Q: Which residue stands out at this site on the cupin domain-containing protein from Rhodoligotrophos?

A: A strand glutamate, which pairs with two arginines of the starting antibody Fv. Every structure and outcome here is a computational estimate, and none has been measured.

Q: The target sequence is: MGIITLDRHAPDSPKPEADRPGKVISGNPTNITWNFTEHEDGRLVSGMWESEVGKWEASFPEWEFCHIISGEVIITVGNKATTYRAGDAFVMEPGLVCTWEVTQKLLKHYVILAPKG

The starting binder is: VH: QVQLVQSGAEVKKPGSSVKVSCKVSGGDFSKYVINWVRQAPGQGLEWMGRIMINFGKTNYAQKFQGRVTITADESTSTAYMELSSLRSEDTAVYYCARTRLFSKLVIWGQGTMVTVSS VL: DIQMTQSPSSLSASVGDRVTITCQASQDVGLYLNWYQHKPGKAPNLLISDISLTRTGVPSRFSGSGSGTHFTFTISSLQPEDIATYYCQHAYPLKPWTFGQGTKLEIK

Backbone model:
Amino acid sequence: MGIITLDRHAPDSPKPEADRPGKVISGNPTNITWNFTEHEDGRLVSGMWESEVGKWEASFPEWEFCHIISGEVIITVGNKATTYRAGDAFVMEPGLVCTWEVTQKLLKHYVILAPKG
Amino acid sequence: QVQLVQSGAEVKKPGSSVKVSCKVSGGDFSKYVINWVRQAPGQGLEWMGRIMINFGKTNYAQKFQGRVTITADESTSTAYMELSSLRSEDTAVYYCARTRLFSKLVIWGQGTMVTVSS
Amino acid sequence: DIQMTQSPSSLSASVGDRVTITCQASQDVGLYLNWYQHKPGKAPNLLISDISLTRTGVPSRFSGSGSGTHFTFTISSLQPEDIATYYCQHAYPLKPWTFGQGTKLEIK
Repeated sequence: MGIITLDRHAPDSPKPEADRPGKVISGNPTNITWNFTEHEDGRLVSGMWESEVGKWEASFPEWEFCHIISGEVIITVGNKATTYRAGDAFVMEPGLVCTWEVTQKLLKHYVILAPKG
Repeated sequence: QVQLVQSGAEVKKPGSSVKVSCKVSGGDFSKYVINWVRQAPGQGLEWMGRIMINFGKTNYAQKFQGRVTITADESTSTAYMELSSLRSEDTAVYYCARTRLFSKLVIWGQGTMVTVSS
Repeated sequence: DIQMTQSPSSLSASVGDRVTITCQASQDVGLYLNWYQHKPGKAPNLLISDISLTRTGVPSRFSGSGSGTHFTFTISSLQPEDIATYYCQHAYPLKPWTFGQGTKLEIK
């Protein structure tokens, strides 16, 4: 019922929540999530996510759109590595298993859609 | 950071009800999903139900449908599980567990022993 | 509801042994398959999420694998502190959680 601005610095922004990837390869990647919107009983969410420098094994059971605001990440699927930087956007299809290597502190917008039952 | 503290142990008579609380400190309570899981002596882990706090939506395991009520109070950041018409087989440790949508992190309460005996 | 069938129900092994526990789901759960360790008097402890992703602080001797409906949990070299009951569990979105019936692991 209106416009929801994704501004993590606004006084009414969601509280950030910190986490760490489970299968860290290198560095000390702390991830912070600001979860701004939820719809369809939580199947559809959008927000912002930040990561410190580090490398980890990652999995994406859900469909996810990412838009890189700042920083740099190298995503490796199988033997193919792709580098994403500020202004880049990509989609991760459900079931993706990959390596994420954040080489510069990363900030992104995201939209995540969980599968229907 | 985020911690789940449950109410203390209870001894109940058959046919009565029990209401276990789960206070969440830290984090953004309105964004959480609170699951309830129990373990009876000699048995496995058994999911009872959940509340999706932002939506006020509950789901219950079929086994407990009609006897369990899960609620949340956002003003106190506390979730509740009430089990009615207690039987001796409801003797168990009851756990709350917090998840957040699309997070792999699960945070568990310490458990609440409920003993049903005459 | 998605049913989770776990085997064996109990297992006795020696320190240093390789331990394998299997789990079968009644339907495809995607990557939404977890492994828990549960010790008496403690809350359940999530060891592995998304089939194979070890959680922070979990020793490297624990691993998971599988796909579709068939999954395997392995302890590469059993240690005395690994005495526990182990559960597979699915967390498929918006569906009831279901745990396997558990595998009680003991040291010979």

How are residues named?

A: H: and L: mark the binder's heavy and light chains, each numbered sequentially. Unprefixed residues, like that glutamate, E17, are the target's. Each candidate is compared with the parent sequence, the best design so far.

Q: In CDR-H3, H:L105 lies against D19. In CDR-L1, L:Y32 contacts P61, E62 and P115, hydrogen-bonding to E62. Good or bad for binding: H:L105H with L:Y32H?

A: Bad, by prediction. H:H105 still meets D19, but L:H32 keeps only P61. The shorter ring probably cannot bridge both prolines and reach E62.

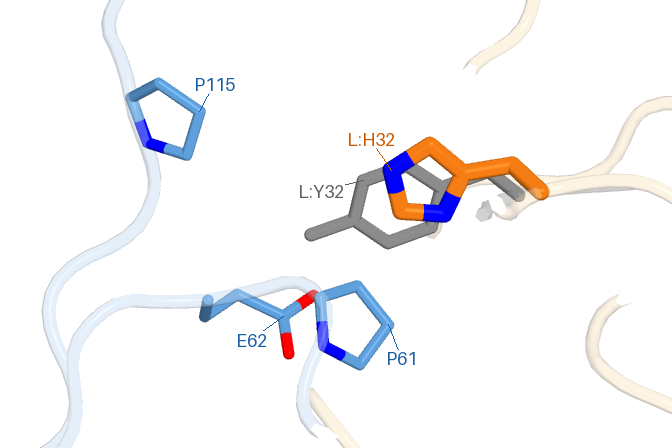
L:Y32H beside P61, E62 and P115, with the old side chain gray, the new one orange and target residues blue. Each close-up shows one of several predicted models, with close polar atoms joined by dashes; the text goes by what most predictions agree on, which may be fewer bonds.

Q: In CDR-H2, H:N54 hydrogen-bonds to E38; in CDR-L2, L:T56 bonds to the P21 backbone. Should I expect H:N54K with L:T56D to leave binding intact, or change it?

A: Expect a change for the better. H:K54 forms a salt bridge with E38, and L:D56 forms one with R20, plus a backbone bond to G22. Pairing opposite charges plausibly helps. Both mutations enter the parent sequence.

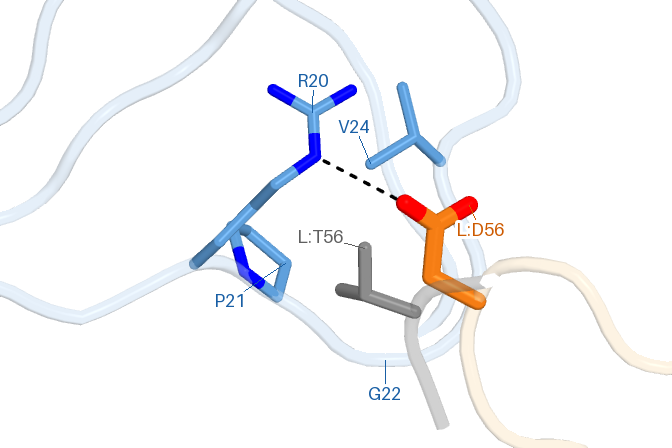
L:T56D near R20, P21 and G22.

Q: H:M52, H:L105 and L:R55 now only graze D41, D19 and R20/G22, respectively. In CDR-L3, L:Y92 rests on P115 and bonds to the K116 backbone. What is the expected effect of H:M52I, H:L105K, L:R55G and L:Y92D?

A: They are expected to enhance binding, and all are carried forward. The first three remain marginal contacts and L:D92 has no steady partner, so the mutated positions hardly explain the gain. It may be indirect: H:K31 gains a salt bridge with E38 and a bond to the F36 backbone.

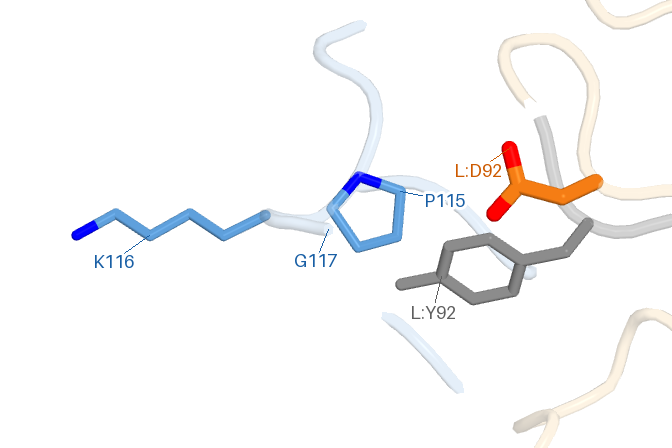
L:Y92D near P115 and K116.

Q: H:D28 brushes P14 and K15, and H:K54 pairs with E38. In CDR-H3, H:R98 pairs with E17, and H:R100 with E17 and D19. Do H:D28Y, H:K54V, H:R98P and H:R100K reduce affinity?

A: Yes, predicted affinity falls sharply. H:Y28 lies along K15 to E17, but H:V54 and H:P98 have no stable contacts, and H:K100 retains only E17. Losing several charge pairs is the likely cost, and proline may also distort the loop.

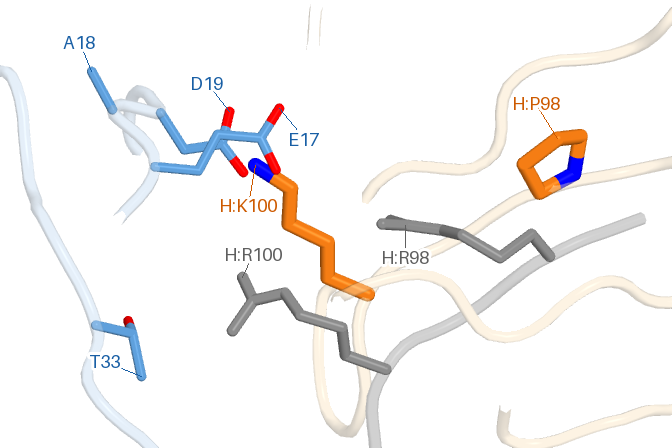
H:R100K and H:R98P near E17 and D19.

Q: In CDR-L2, L:D50 hydrogen-bonds to S59 and touches P61, while L:G55 skims G22. Say whether L:D50M with L:G55A hurts or helps.

A: It is predicted to hurt. L:A55 has no steady contact. L:M50 still touches S59 and P61 without the hydrogen bond, and H:K104 loses its bond to the S59 backbone. Aspartate may help organize this polar patch.

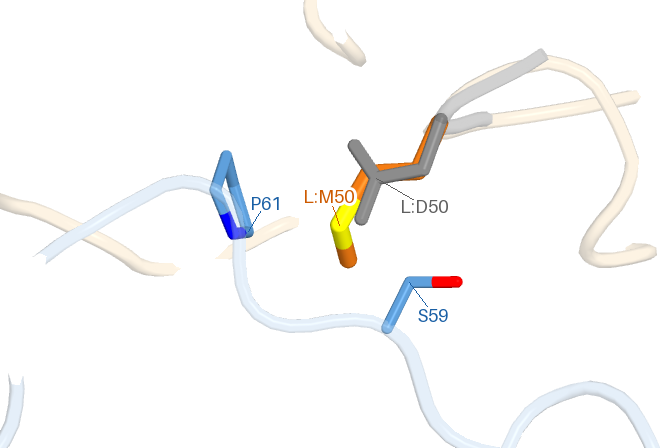
L:D50M beside S59 and P61.

Q: H:F102 sits among R43, V45, E62, I112 and A114. L:L31 touches P61, G95 and V97, L:G55 skims G22, and L:L94 meets G42, R43 and A114. Good or bad: H:F102H, L:L31W, L:G55N and L:L94M?

A: Bad for modelled binding. H:H102 bonds to the G42 backbone but loses R43. L:W31 trades V97 for P94, L:M94 shifts toward D41, and L:N55 stays peripheral. A polar ring may suit the largely hydrophobic pocket poorly, though any of the four could contribute.

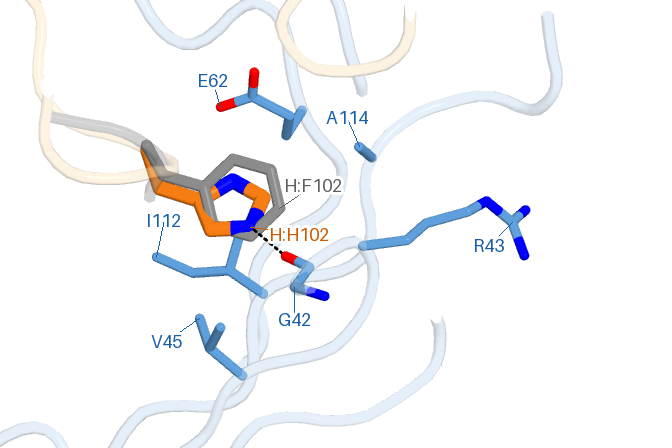
H:F102H among G42, R43, V45, I112 and A114.

Q: H:K54 pairs with E38, while L:D56 now only brushes R20 and G22. Should I expect the reversions H:K54N and L:D56T to change binding?

A: Expect it to stay about the same, so the parent sequence stands. H:N54 hydrogen-bonds to E38, and L:T56 to the R20 backbone. These bonds may offset the lost salt bridges to E38.

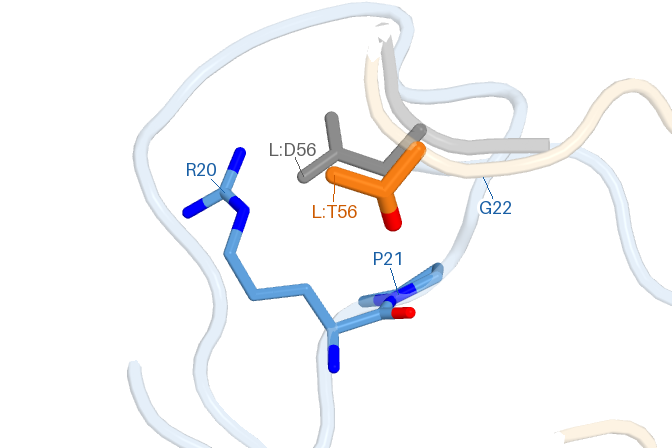
L:D56T near R20, P21 and G22.

Q: In CDR-H2, H:K57 forms a salt bridge with D41, and L:Y32 holds P61, E62 and P115. What is the expected effect of H:K57Y with L:Y32K?

A: They are expected to diminish binding greatly. The candidate cannot be placed reliably on the target, so its contacts are unknown. Removing a charge pair and an aromatic anchor together may be too much.

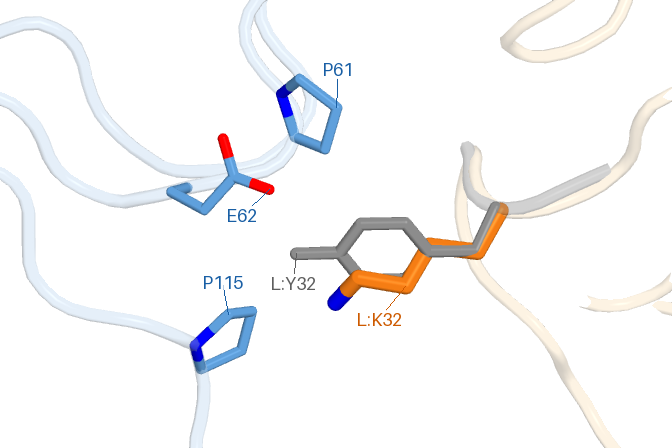
L:Y32K laid onto the parent sequence's pose, beside P61, E62 and P115.

Q: L:D56 brushes R20 and G22, and L:K95 in CDR-L3 touches G117. Does L:D56T with L:K95R reduce affinity?

A: No, predicted affinity seems steady, and neither is kept. L:T56 bonds to the R20 backbone, and L:R95 touches G117 as lysine does. Both positions appear tolerant.

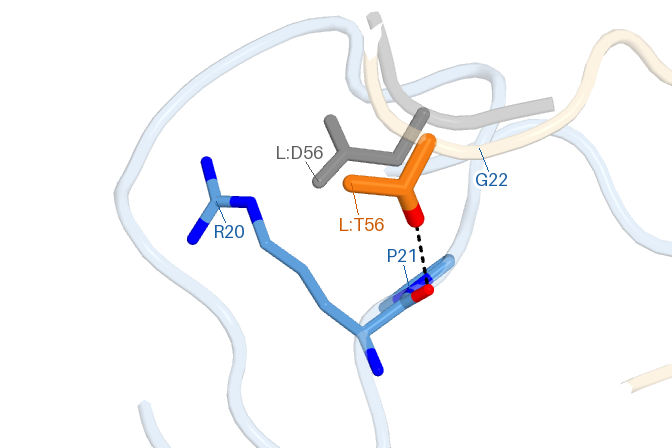
L:D56T beside R20 and G22.

Q: In CDR-H1, H:K31 bonds to the N35 and F36 backbone and pairs with E38. H:R100 pairs with E17 and D19. Say whether H:K31N with H:R100H hurts or helps.

A: It hurts, in the prediction. H:N31 moves over to K15 and E17, and H:H100 hydrogen-bonds to E17 without either salt bridge. These shorter, largely neutral side chains probably match the acidic surface less well.

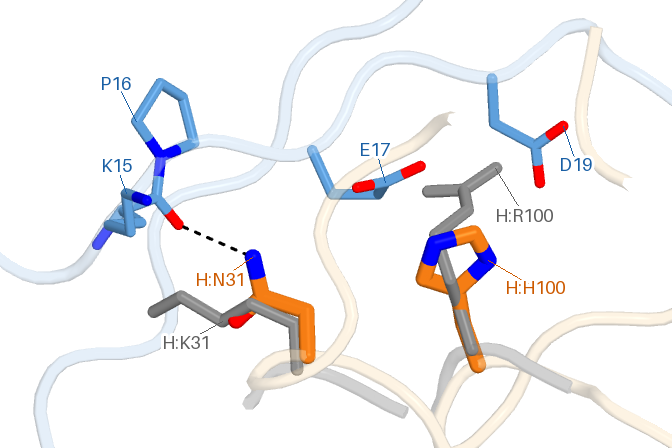
H:K31N and H:R100H near K15, E17 and D19, with the old binder laid onto the new pose.

Q: H:K31 holds N35, F36 and E38, while H:K105 just reaches D19. Good or bad: H:K31R with H:K105Y?

A: Predicted to be bad. H:R31 keeps the backbone bonds and salt bridge, and H:Y105 lies against D19 and bonds to the R20 backbone. H:K54 loses its bond to the E38 backbone, but the contacts give no clear explanation. Losing positive charge near D19 may matter.

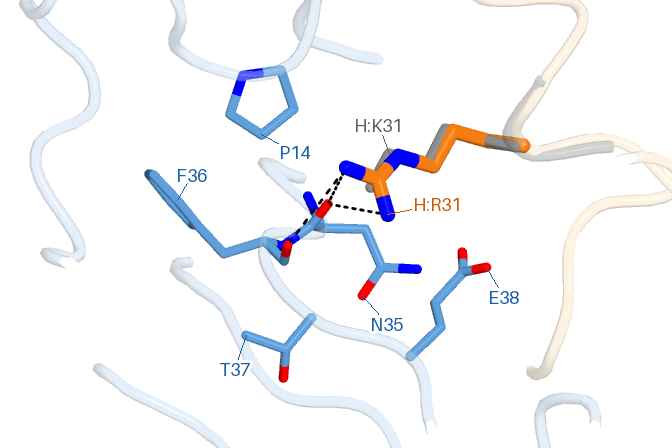
H:K31R beside N35, F36 and E38.

Q: H:F102 fills the pocket by R43, V45 and I112, and L:Y32 hydrogen-bonds to E62. Should I expect H:F102W with L:Y32F to leave binding intact?

A: Expect a change for the worse. H:W102 reaches P115 and the G42 backbone but, like histidine, loses R43. L:F32 keeps both prolines and loses E62. The missing hydroxyl, the bulkier ring or both could be responsible.

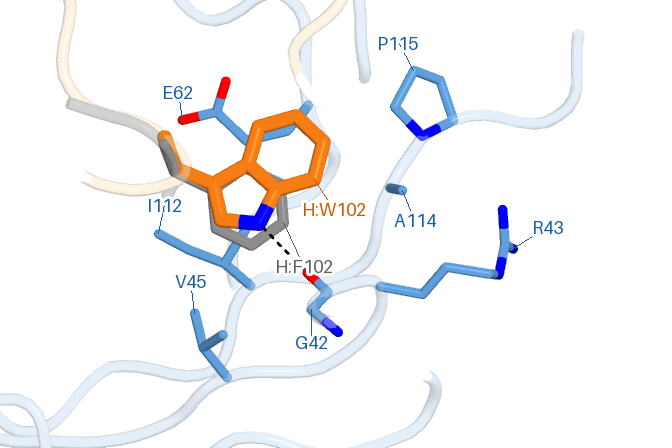
H:F102W among R43, V45, I112 and P115.

Q: H:G27 bonds to K15 through its backbone, H:K54 pairs with E38, H:R100 pairs with E17 and D19, and L:D50 bonds to S59. What is the expected effect of H:G27R, H:K54L, H:R100E and L:D50N?

A: They are expected to diminish binding severely. H:R27 touches E17 and L:N50 keeps the S59 bond, but H:L54 leaves E38, as does H:K31. H:E100 puts a negative charge beside D19, probably turning attraction into repulsion.

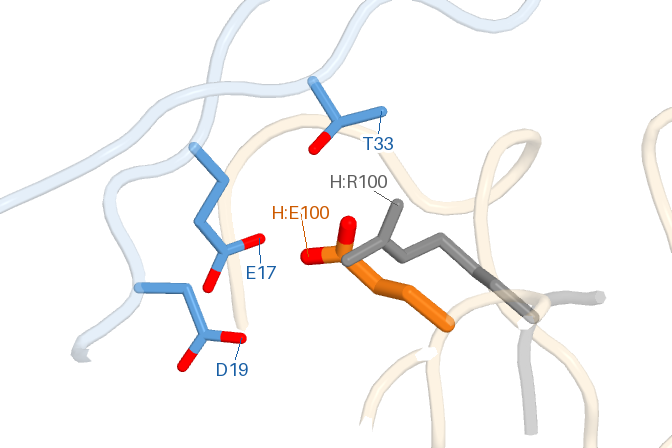
H:R100E near E17 and D19.

Q: In CDR-H3, H:L101 covers G42 and V45; in CDR-L3, L:P93 grazes E62. Does H:L101T with L:P93N reduce affinity?

A: Yes, modelled affinity decreases. H:T101 keeps V45 and hydrogen-bonds to E38 but loses G42, while L:N93 makes only glancing contacts. H:K31 loses its E38 salt bridge, so the new bond may come at the expense of a better one.

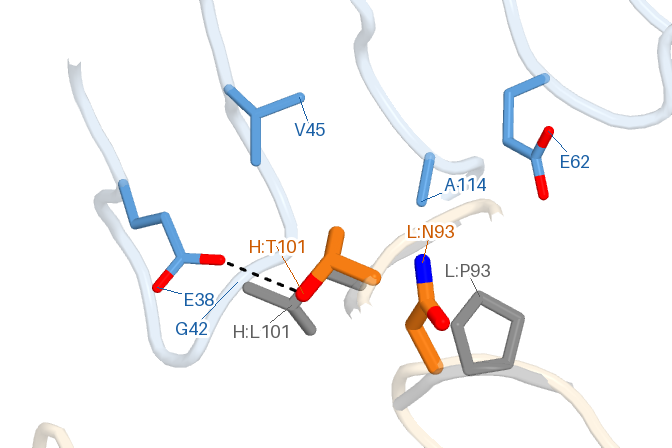
H:L101T and L:P93N near E38, G42, V45 and E62.

Q: H:K31 and H:K54 both pair with E38, H:F102 occupies its pocket, and L:K95 touches G117. Say whether H:K31R, H:K54N, H:F102M and L:K95N hurt or help.

A: Neither, by prediction, and the parent sequence stays. H:R31 keeps the salt bridge, H:N54 hydrogen-bonds to E38, and L:N95 skims G117. H:M102 retains all of phenylalanine's partners, including R43, suggesting that the pocket needs a hydrophobic fit more than a ring.

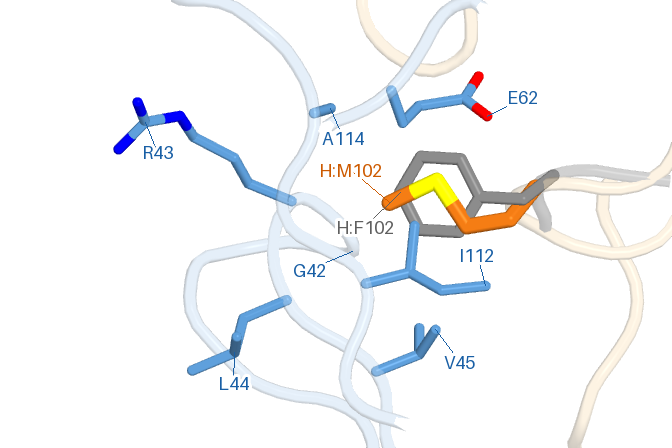
H:F102M among R43, V45, E62, I112 and A114.

Q: In CDR-H1, H:Y32 now only grazes E17, and L:D56 brushes R20 and G22. Good or bad: H:Y32D with L:D56T?

A: Good for predicted binding, and both join the parent sequence. H:D32 has no steady contact, L:T56 bonds to the R20 backbone, and H:K105 gains a bond to the A18 backbone. Since L:D56T appears in two neutral candidates, H:Y32D may be acting indirectly, but it is never tested alone.

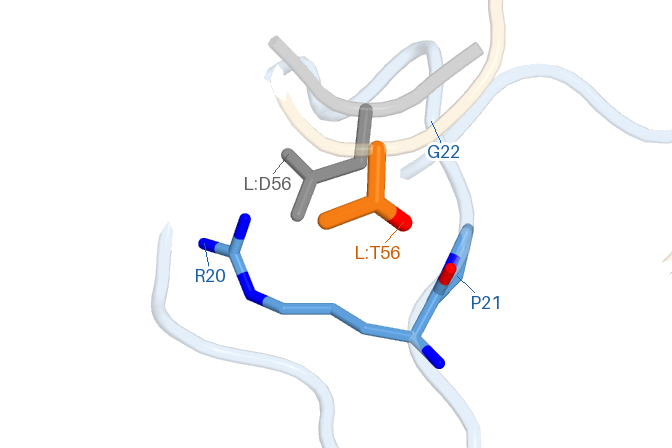
L:D56T next to R20, P21 and G22.

Q: In CDR-H2, H:F55 lies across E38, H39 and D41, while H:L101 covers G42 and V45. Should I expect H:F55H with H:L101H to change binding?

A: Expect it to worsen. H:H55 has no lasting contact, and H:H101 hydrogen-bonds to E38 while losing V45. As with threonine there, H:K31 loses its salt bridge, suggesting that a polar residue at H:101 competes for E38.

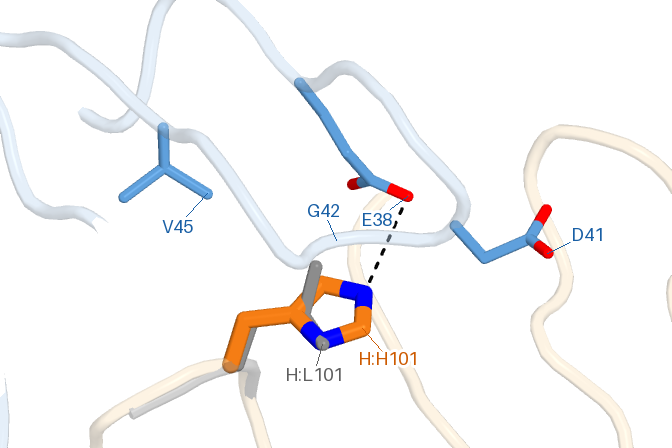
H:L101H near E38, G42 and V45.

Q: Which design comes out best?

A: The one carrying H:Y32D, H:M52I, H:N54K, H:L105K, L:R55G and L:Y92D, with L:T56 restored. Its predicted binding is far better than the starting binder's, and its interface is modelled with confidence.

Its sequence is: VH: QVQLVQSGAEVKKPGSSVKVSCKVSGGDFSKDVINWVRQAPGQGLEWMGRIIIKFGKTNYAQKFQGRVTITADESTSTAYMELSSLRSEDTAVYYCARTRLFSKKVIWGQGTMVTVSS VL: DIQMTQSPSSLSASVGDRVTITCQASQDVGLYLNWYQHKPGKAPNLLISDISLTGTGVPSRFSGSGSGTHFTFTISSLQPEDIATYYCQHADPLKPWTFGQGTKLEIK

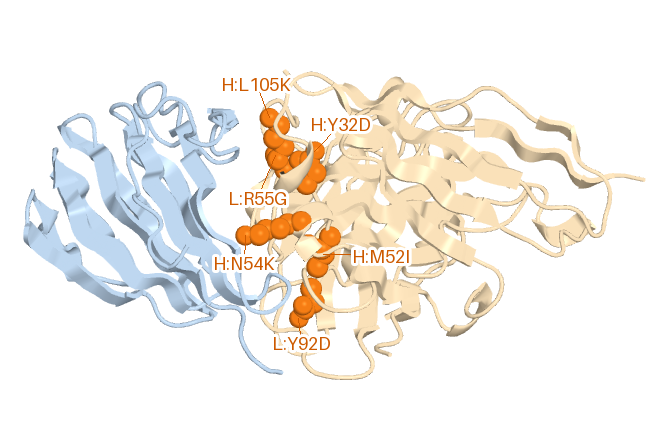
The final complex, with the target pale blue, the binder pale orange and side chains that differ from the start as orange spheres.

Q: What does this target want from a binder?

A: The predictions favor positive side chains facing its acidic residues: H:R98 and H:R100 at E17, H:K31 at E38, and H:K57 at D41. H:54 can be lysine or asparagine, both of which bond to E38.

They also favor hydrophobic cover: H:F55 over H39, H:L101 over G42 and V45, and phenylalanine or methionine at H:102, by I112 and A114. On the light chain, they favor L:Y32, whose ring meets P61 and P115 while its hydroxyl can reach E62, and L:D50 at S59.

Candidates fare worse with arginine replaced at H:100, hydrophobic residues at H:54, polar ones at H:101, or histidine or tryptophan at H:102. These mutations all come in combinations, so each individual preference remains an inference.